Q: How does a small helical protein grip a surface where aromatic side chains on strands lie beside loops full of acids, amides and backbone polar groups? That is the problem this site on a DUF4440 domain-containing protein, from the Bacteroidota/Chlorobiota group, poses for a 94-residue minibinder.

The target sequence is: MKLKYLLVFAIFWACNEQTQNNKDQSLQQIIKADTDASKLATEIGFNNALLSVADSSFVKLGNGQLPIVGKTAFANSFDKDNDIKTITWQPINGEVAKSGELGYSWGDWQFKTQDTTYYGNYVTIWKKKTDGIWKMCLDGGNSTPNPKL

The starting binder is: MSRREQAREALREFLEALAREDPALARQVAEEARRILRGSAGGSAEEVAAHLIMSTSRALPAAGPRMRPLSEQLDQFGGRFSGELIYEVFREVF

Co-folded model of the target and the binder:
Amino acid sequence: MKLKYLLVFAIFWACNEQTQNNKDQSLQQIIKADTDASKLATEIGFNNALLSVADSSFVKLGNGQLPIVGKTAFANSFDKDNDIKTITWQPINGEVAKSGELGYSWGDWQFKTQDTTYYGNYVTIWKKKTDGIWKMCLDGGNSTPNPKL
Amino acid sequence: MSRREQAREALREFLEALAREDPALARQVAEEARRILRGSAGGSAEEVAAHLIMSTSRALPAAGPRMRPLSEQLDQFGGRFSGELIYEVFREVF
């Protein structure tokens, strides 16, 4: 094998391995960020938890609603002192771009009240900032029947 | 017109439209709203508001074309106003 072709193969192999490692690490980071946000929501409230991880570009989608565009608009859309603490969610899966800096997570949510529990699904898009911190840039979801019926 | 007055009018418009379409369902919605309000004294305004909206939404037939405009109206109401305003105007009406 000619030396120049051996160098080209080695470079491609090293780049591909680094890209796969970045993708796997980034997916683990997104799933952790999503899980940690759900835990935080039980402590400080659902919307407060989203706000704490929101990117400046954050978009909140809601059924029957125009989108809330921007972190500032989202911060002004709810009462911080009376937020809901009984919404929880669990990521089921996700995907990350090859660059390792953009991905999504999706899963189940539950809203528990004194009388009943409401259920649904969500999708959340995450962006890795230059400081290495993952920020939420889009959140949306839907309601479902009880998945155990 | 103030946001509170806008919220109250929007809730009344929804309830009147529901009563025209299905008086028995309108009574069920009212009874459930009163029950939720009684059972959640001291609860979070956002939690109570979300419960009121989702309980009412679940009572509407999801697939029926007759109820679709009411489902859309309720969703718009729930997204247009804060949970505190929704809670307050439900308390005023019920």

A: It has to cover nonpolar surface while finding partners for any polar groups it takes out of water. All the structures and binding effects discussed here are computed predictions, not measurements. Each variant carries substitutions in the binder and is compared with the template, the best design up to that point.

Q: What do Glu46Arg and Asp75Phe together do to affinity?

A: They lower predicted affinity sharply. In the template, Glu46 on helix 3 lies against target Asn82, Asp83 and Ile84, while Asp75 on helix 4 hydrogen-bonds to target Asn63. Arginine reverses a charge, and a phenyl ring cannot replace that hydrogen bond. The variant has no reliable bound structure, and either change could be responsible.

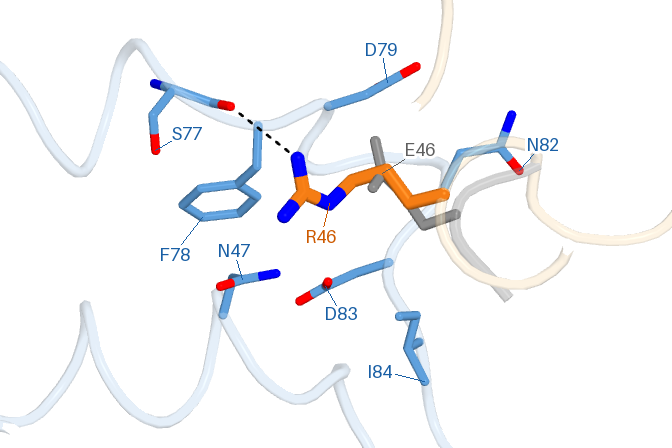
Glu46Arg, with the old side chain gray, the new one orange, and target residues including Asn82, Asp83 and Ile84 blue. Each close-up shows one of several predicted models, with close polar atoms joined by dashes; only those that persist from model to model count as bonds in the text.

Q: Are Ile36Tyr and Arg58His a help, a hindrance or neither?

A: A major hindrance to predicted binding. Ile36 on helix 2 only grazes target Asp115, while Arg58 on helix 3 rests on target Tyr118. The shorter histidine may not reach that ring, or the new tyrosine may crowd the target loop, but the model cannot place this variant with confidence.

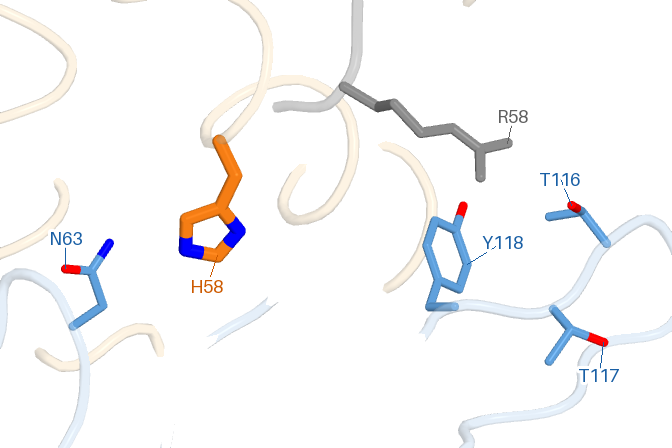
Arg58His overlaid on the template's pose, with target Asn63, Thr116, Thr117 and Tyr118.

Q: Summarise the binding consequence of Glu47Ile.

A: Greatly reduced binding is predicted. Glu47 on helix 3 lies against target Ile84 and Phe111, so a hydrophobic replacement sounds reasonable, yet no convincing complex emerges. Perhaps glutamate's flexible stem fits where isoleucine, branched next to the backbone, cannot.

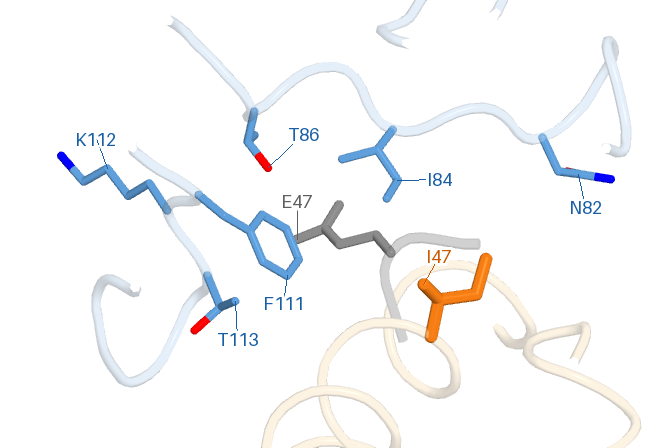
Glu47Ile overlaid on the template's pose, near target Ile84, Thr86 and Phe111.

Q: Does Ser40Glu make the association less stable?

A: Yes, far less stable in the prediction, with no dependable binding mode. Ser40 sits in a binder loop and just brushes target Gln114. Added negative charge could be unwelcome near target Asp115, but so faint a contact does not explain so large a loss.

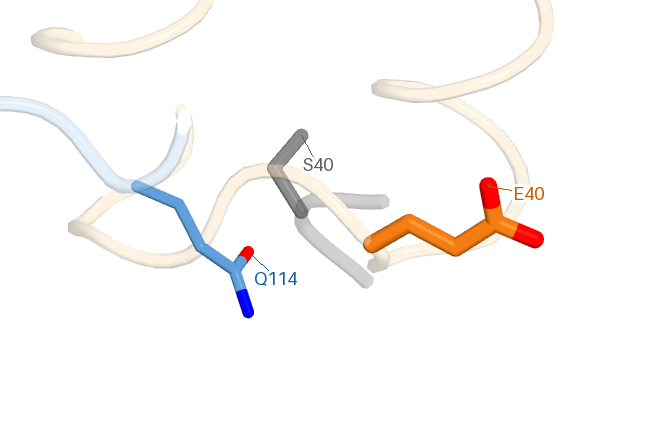
Ser40Glu overlaid on the template's pose, beside target Gln114.

Q: What does Glu46Ser do to affinity?

A: It raises predicted affinity. Where glutamate lies along target Asn82, Asp83 and Ile84, serine keeps the Ile84 contact and hydrogen-bonds to the Asn82 backbone. A small, neutral hydroxyl probably suits this acidic loop better than a carboxylate does. Binder Arg35 stops packing against target Asp115, though their salt bridge survives. This variant becomes the template.

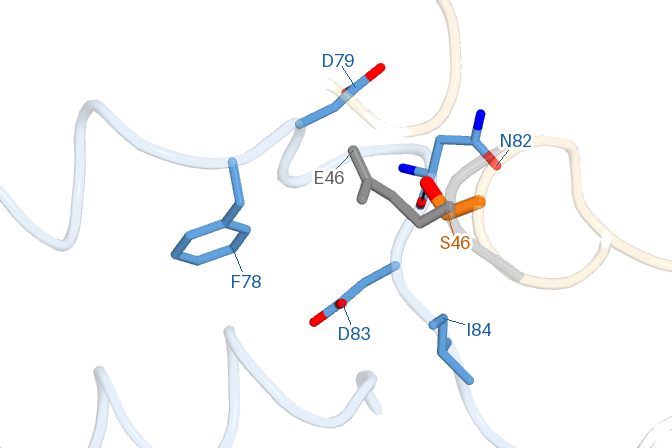
Glu46Ser with target Phe78, Asp79, Asn82, Asp83 and Ile84.

Q: What is the verdict on Ala45Asp with Asp75His?

A: A severe hindrance, according to the model. The backbone of Ala45 on helix 3 hydrogen-bonds to target Asn82, and binder Asp75 bonds to target Asn63. The pair puts an acid beside an acidic loop and changes Asn63's partner. Either might hurt, and the new contacts are too uncertain to read.

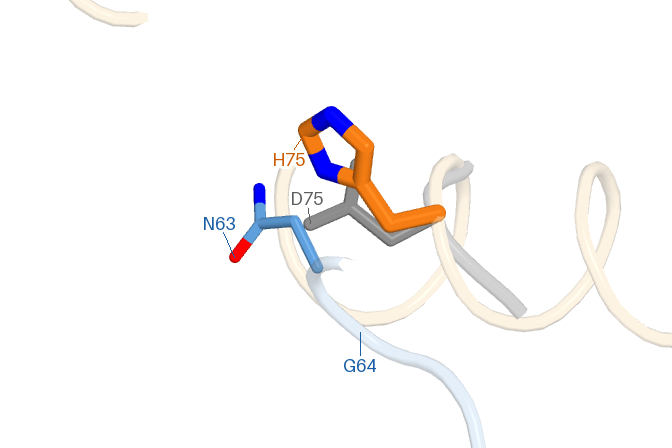
Asp75His with target Asn63 and Gly64.

Q: Sum up the effect of Arg35Met with Arg58Leu.

A: Much weaker binding is expected, and the binder's placement becomes uncertain. Methionine cannot keep Arg35's salt bridge to target Asp115, and leucine has less reach than Arg58 toward target Tyr118. Losing two positive charges may also matter at an acidic site.

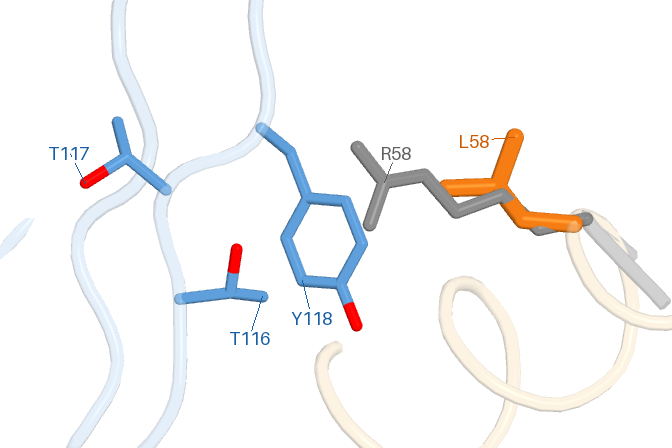
Arg58Leu with target Thr116, Thr117 and Tyr118.

Q: Do Glu47Ala and Arg58Leu destabilise the complex?

A: Yes, the prediction is far worse, with no trustworthy arrangement. In this template Glu47 only lightly touches target Ile84, Thr86 and Phe111, and Arg58 still leans on target Tyr118. Both side chains get shorter. Arg58Leu is suspect for appearing in the previous variant too, but neither variant isolates it.

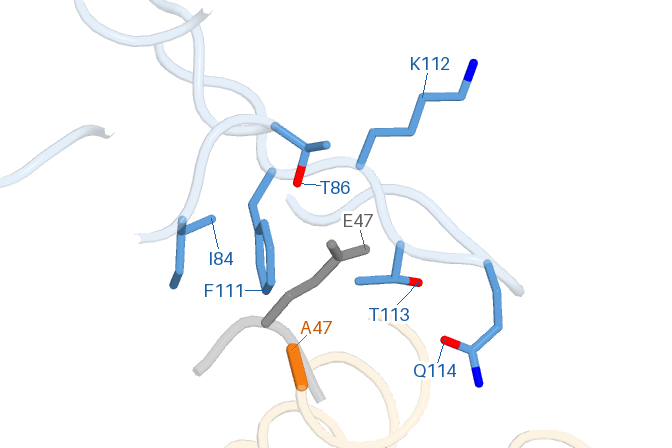
Glu47Ala overlaid on the template's pose, near target Ile84, Thr86 and Phe111.

Q: How does affinity respond to Arg35Tyr plus Ile36Tyr?

A: Computed affinity falls steeply. Both helix 2 positions face target Asp115, Arg35 forming a salt bridge and Ile36 a glancing contact. The tyrosines remove the charge pairing and may crowd the loop, though there is no credible complex to confirm that.

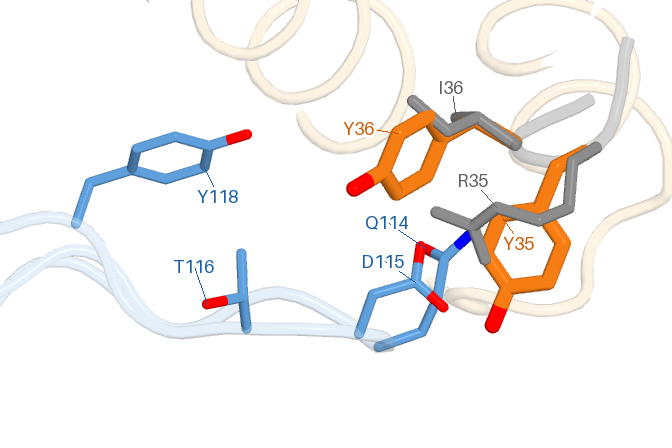
Arg35Tyr and Ile36Tyr overlaid on the template's pose, with target Gln114, Asp115, Thr116 and Tyr118.

Q: Do Ala45Val and His51Asn help, hinder or do neither?

A: They hinder predicted binding greatly, leaving the docking unresolved. His51 on helix 3 touches target Thr113 and Tyr118 and hydrogen-bonds to Asp115 and Tyr118, a span asparagine may be too short to cover. Valine favors helices less than alanine and could disturb the backbone bond from position 45 to target Asn82. The two effects cannot be separated.

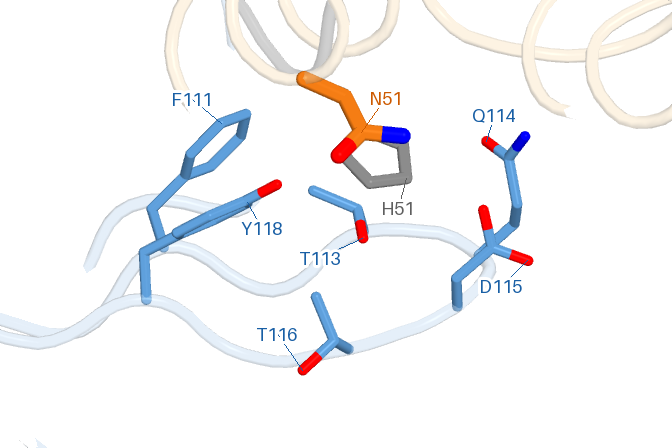
His51Asn overlaid on the template's pose, near target Thr113, Asp115 and Tyr118.

Q: What is the binding consequence of Ala50Leu?

A: Enhanced binding is predicted. Ala50 on helix 3 contacts only target Phe111, whereas leucine reaches both Phe111 and Ile84. It probably fills space between these hydrophobic side chains, shielding more of their surface from water. Leu50 joins Ser46 in the template.

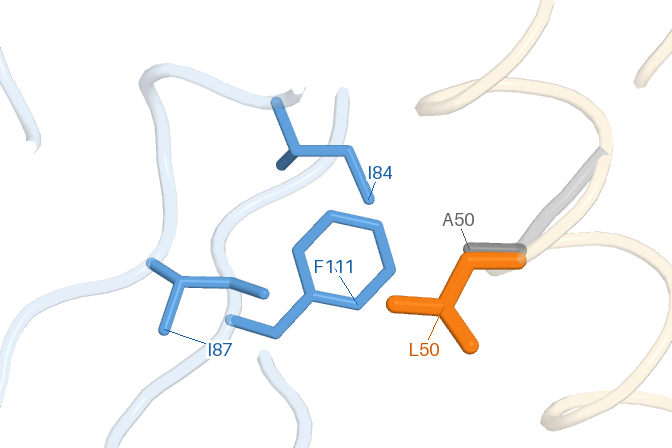
Ala50Leu with target Ile84, Ile87 and Phe111.

Q: Does Ser46Leu make the association less stable?

A: Yes, the modelled association is much less stable and has no clear geometry. Ser46 nestles against target Asn82 and Ile84 and hydrogen-bonds to the Asn82 backbone. Leucine adds bulk and lacks the hydroxyl. Since glutamate also trails serine, this position seems to want something small and polar.

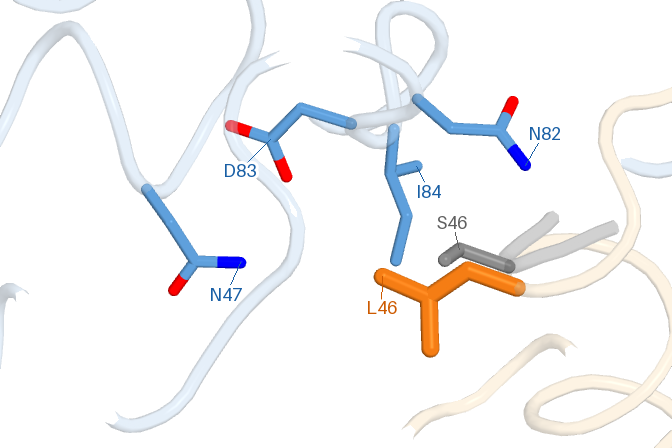
Ser46Leu with target Asn47, Asn82, Asp83 and Ile84.

Q: What does Leu50Phe do to affinity?

A: It lowers expected affinity drastically. Leucine fits against target Ile84 and Phe111, but phenylalanine yields no reliable fit. The series suggests a size and shape optimum, with alanine leaving room unused and a rigid ring needing too much.

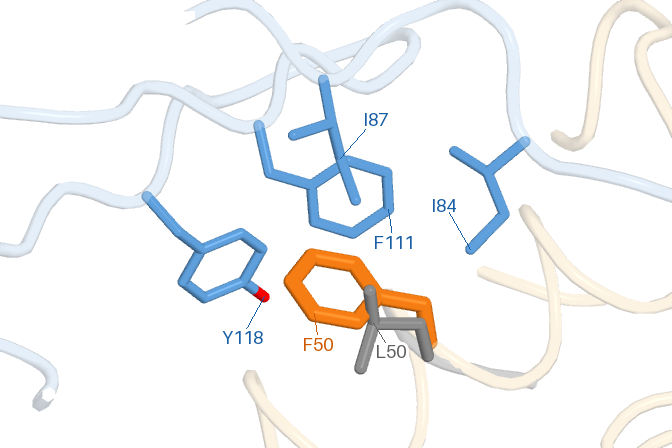
Leu50Phe overlaid on the template's pose, with target Ile84, Ile87, Phe111 and Tyr118.

Q: And the verdict on Ser44Thr with Glu84Leu?

A: A help to predicted binding. In the binder loop, Ser44 only skims target Asn82 and Asp83, while threonine hydrogen-bonds to the Asp83 backbone. On helix 5, binder Glu84 sits near the like charge of target Asp79; leucine presumably relieves that repulsion while hardly touching Asp79 or Asn82. Binder Ser46 also gains a backbone hydrogen bond to target Asn82. Either substitution could drive the gain, and both enter the template.

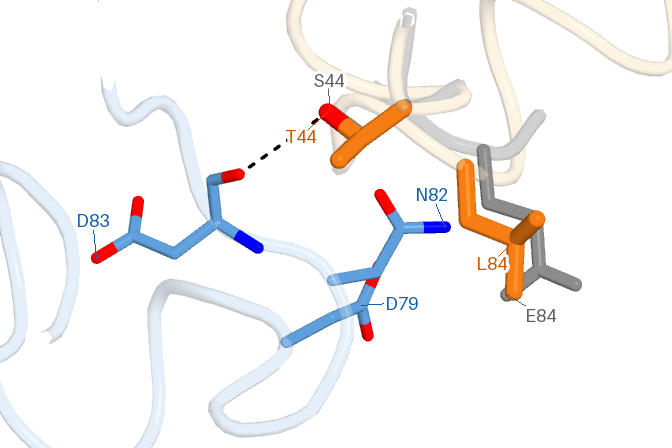
Ser44Thr and Glu84Leu with target Asp79, Asn82 and Asp83.

Q: Summarise the effect of Gly43Tyr with Gln76Phe.

A: Stronger binding is computed. Gly43 in the binder loop has no steady contact, but tyrosine lies against target Thr113 and Gln114. On helix 4, Gln76 rests on target Gly64, whereas phenylalanine only brushes Gly64 and Gln65. Binder His51 gains contact with target Gln114, and binder Met54 loses target Trp109. The tyrosine's added surface is a plausible cause, though it is not tested alone. Both are carried forward.

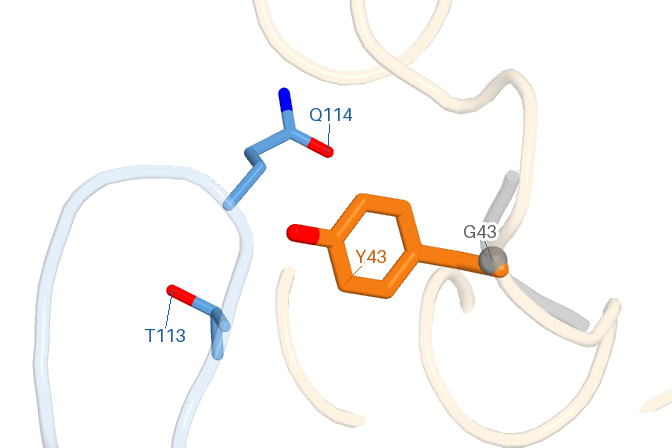
Gly43Tyr with target Thr113 and Gln114.

Q: Does His51Glu destabilise the association?

A: Yes, predicted stability drops. Histidine contacts target Thr113, Gln114 and Tyr118 and hydrogen-bonds to Asp115 and Tyr118. Glutamate instead lies against target Phe111 and Thr113 and bonds to Thr113, while binder Met54 regains target Trp109. The trade is probably poor because a carboxylate cannot donate a hydrogen bond to Asp115 and would repel it.

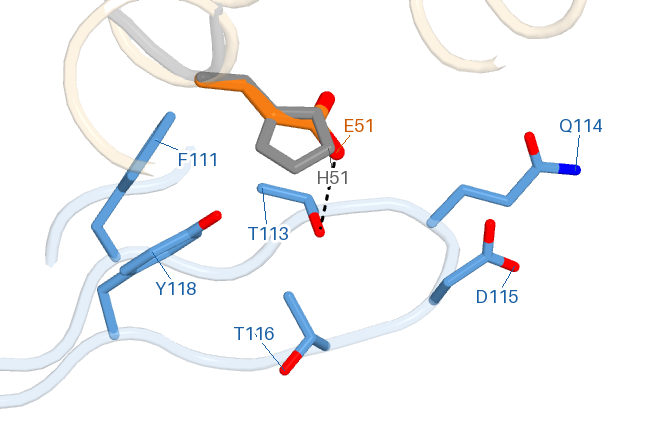
His51Glu near target Phe111, Thr113, Asp115 and Tyr118.

Q: What does Ala45Lys do to affinity?

A: Nothing meaningful; predicted affinity holds steady. Both residues hydrogen-bond to target Asn82 through their backbone, and the lysine side chain picks up no contact despite the acidic loop nearby. The template keeps Ala45.

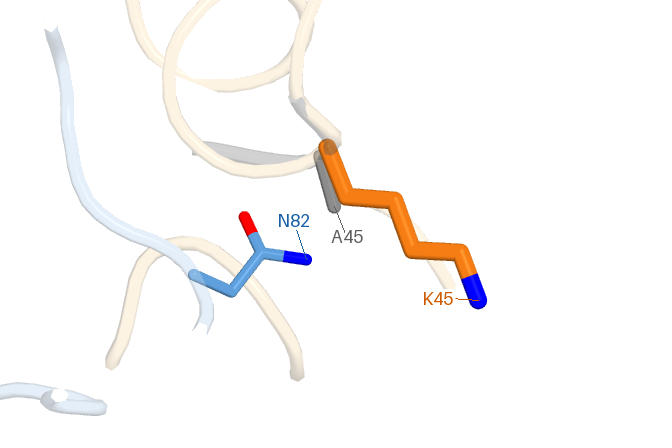
Ala45Lys beside target Asn82.

Q: Are His51Ser and Arg58Leu a help, a hindrance or neither?

A: A large hindrance in the prediction. Ser51 touches target Phe111 and Thr113 but lacks histidine's hydrogen bonds to Asp115 and Tyr118. Leu58, like arginine, still meets target Tyr118. Binder Tyr43 gains a bond to the backbone of target Gln114, and binder Met54 regains target Trp109, without making up the loss. The contacts point toward position 51, but Arg58Leu may contribute.

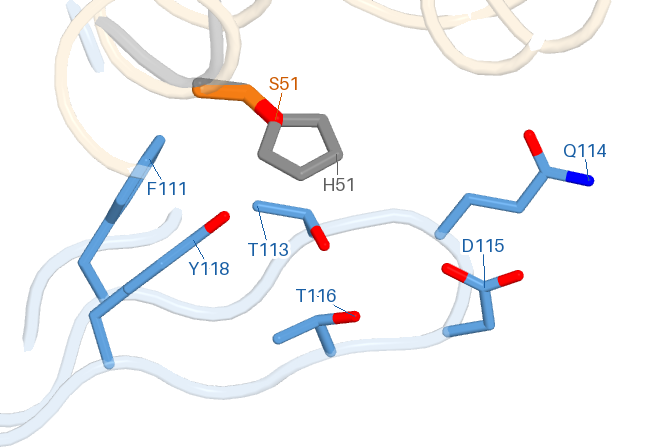
His51Ser near target Phe111, Thr113, Asp115 and Tyr118.

Q: Which design comes out best overall?

A: The template carrying Gly43Tyr, Ser44Thr, Glu46Ser, Ala50Leu, Gln76Phe and Glu84Leu. It is predicted to bind far better than the start, with a confidently modelled interface.

Its sequence is: MSRREQAREALREFLEALAREDPALARQVAEEARRILRGSAGYTASEVALHLIMSTSRALPAAGPRMRPLSEQLDFFGGRFSGLLIYEVFREVF

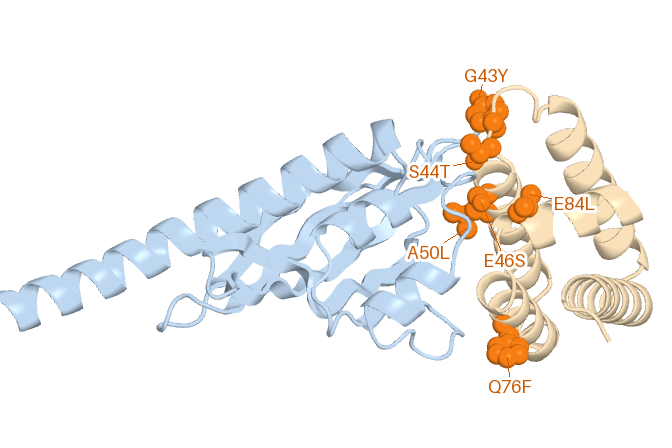
The whole final complex, with the target pale blue, the binder pale orange and side chains that differ from the start as orange spheres.

Q: So what does this target want from a binder?

A: The predictions favor an interface carried by helix 3 and the loop before it. Single substitutions give the clearest guidance: a small hydrogen-bonding serine at 46 for the backbone of target Asn82, a medium aliphatic leucine at 50 for target Ile84 and Phe111, glutamate over isoleucine at 47, and histidine at 51 to link target Asp115 and Tyr118. Binder Met54 covers target Phe111 and Tyr118, while position 45 binds through its backbone and accepts alanine or lysine.

With less certainty, because the evidence comes from pairs, they favor an aromatic at 43, threonine at 44 and an uncharged residue at binder position 84. They also favor keeping Arg35, Arg58 and Asp75 opposite target Asp115, Tyr118 and Asn63, respectively. They disfavor bulk at 46, phenylalanine at 50, and glutamate at 40, 46 or 51, close to the target's acidic loops.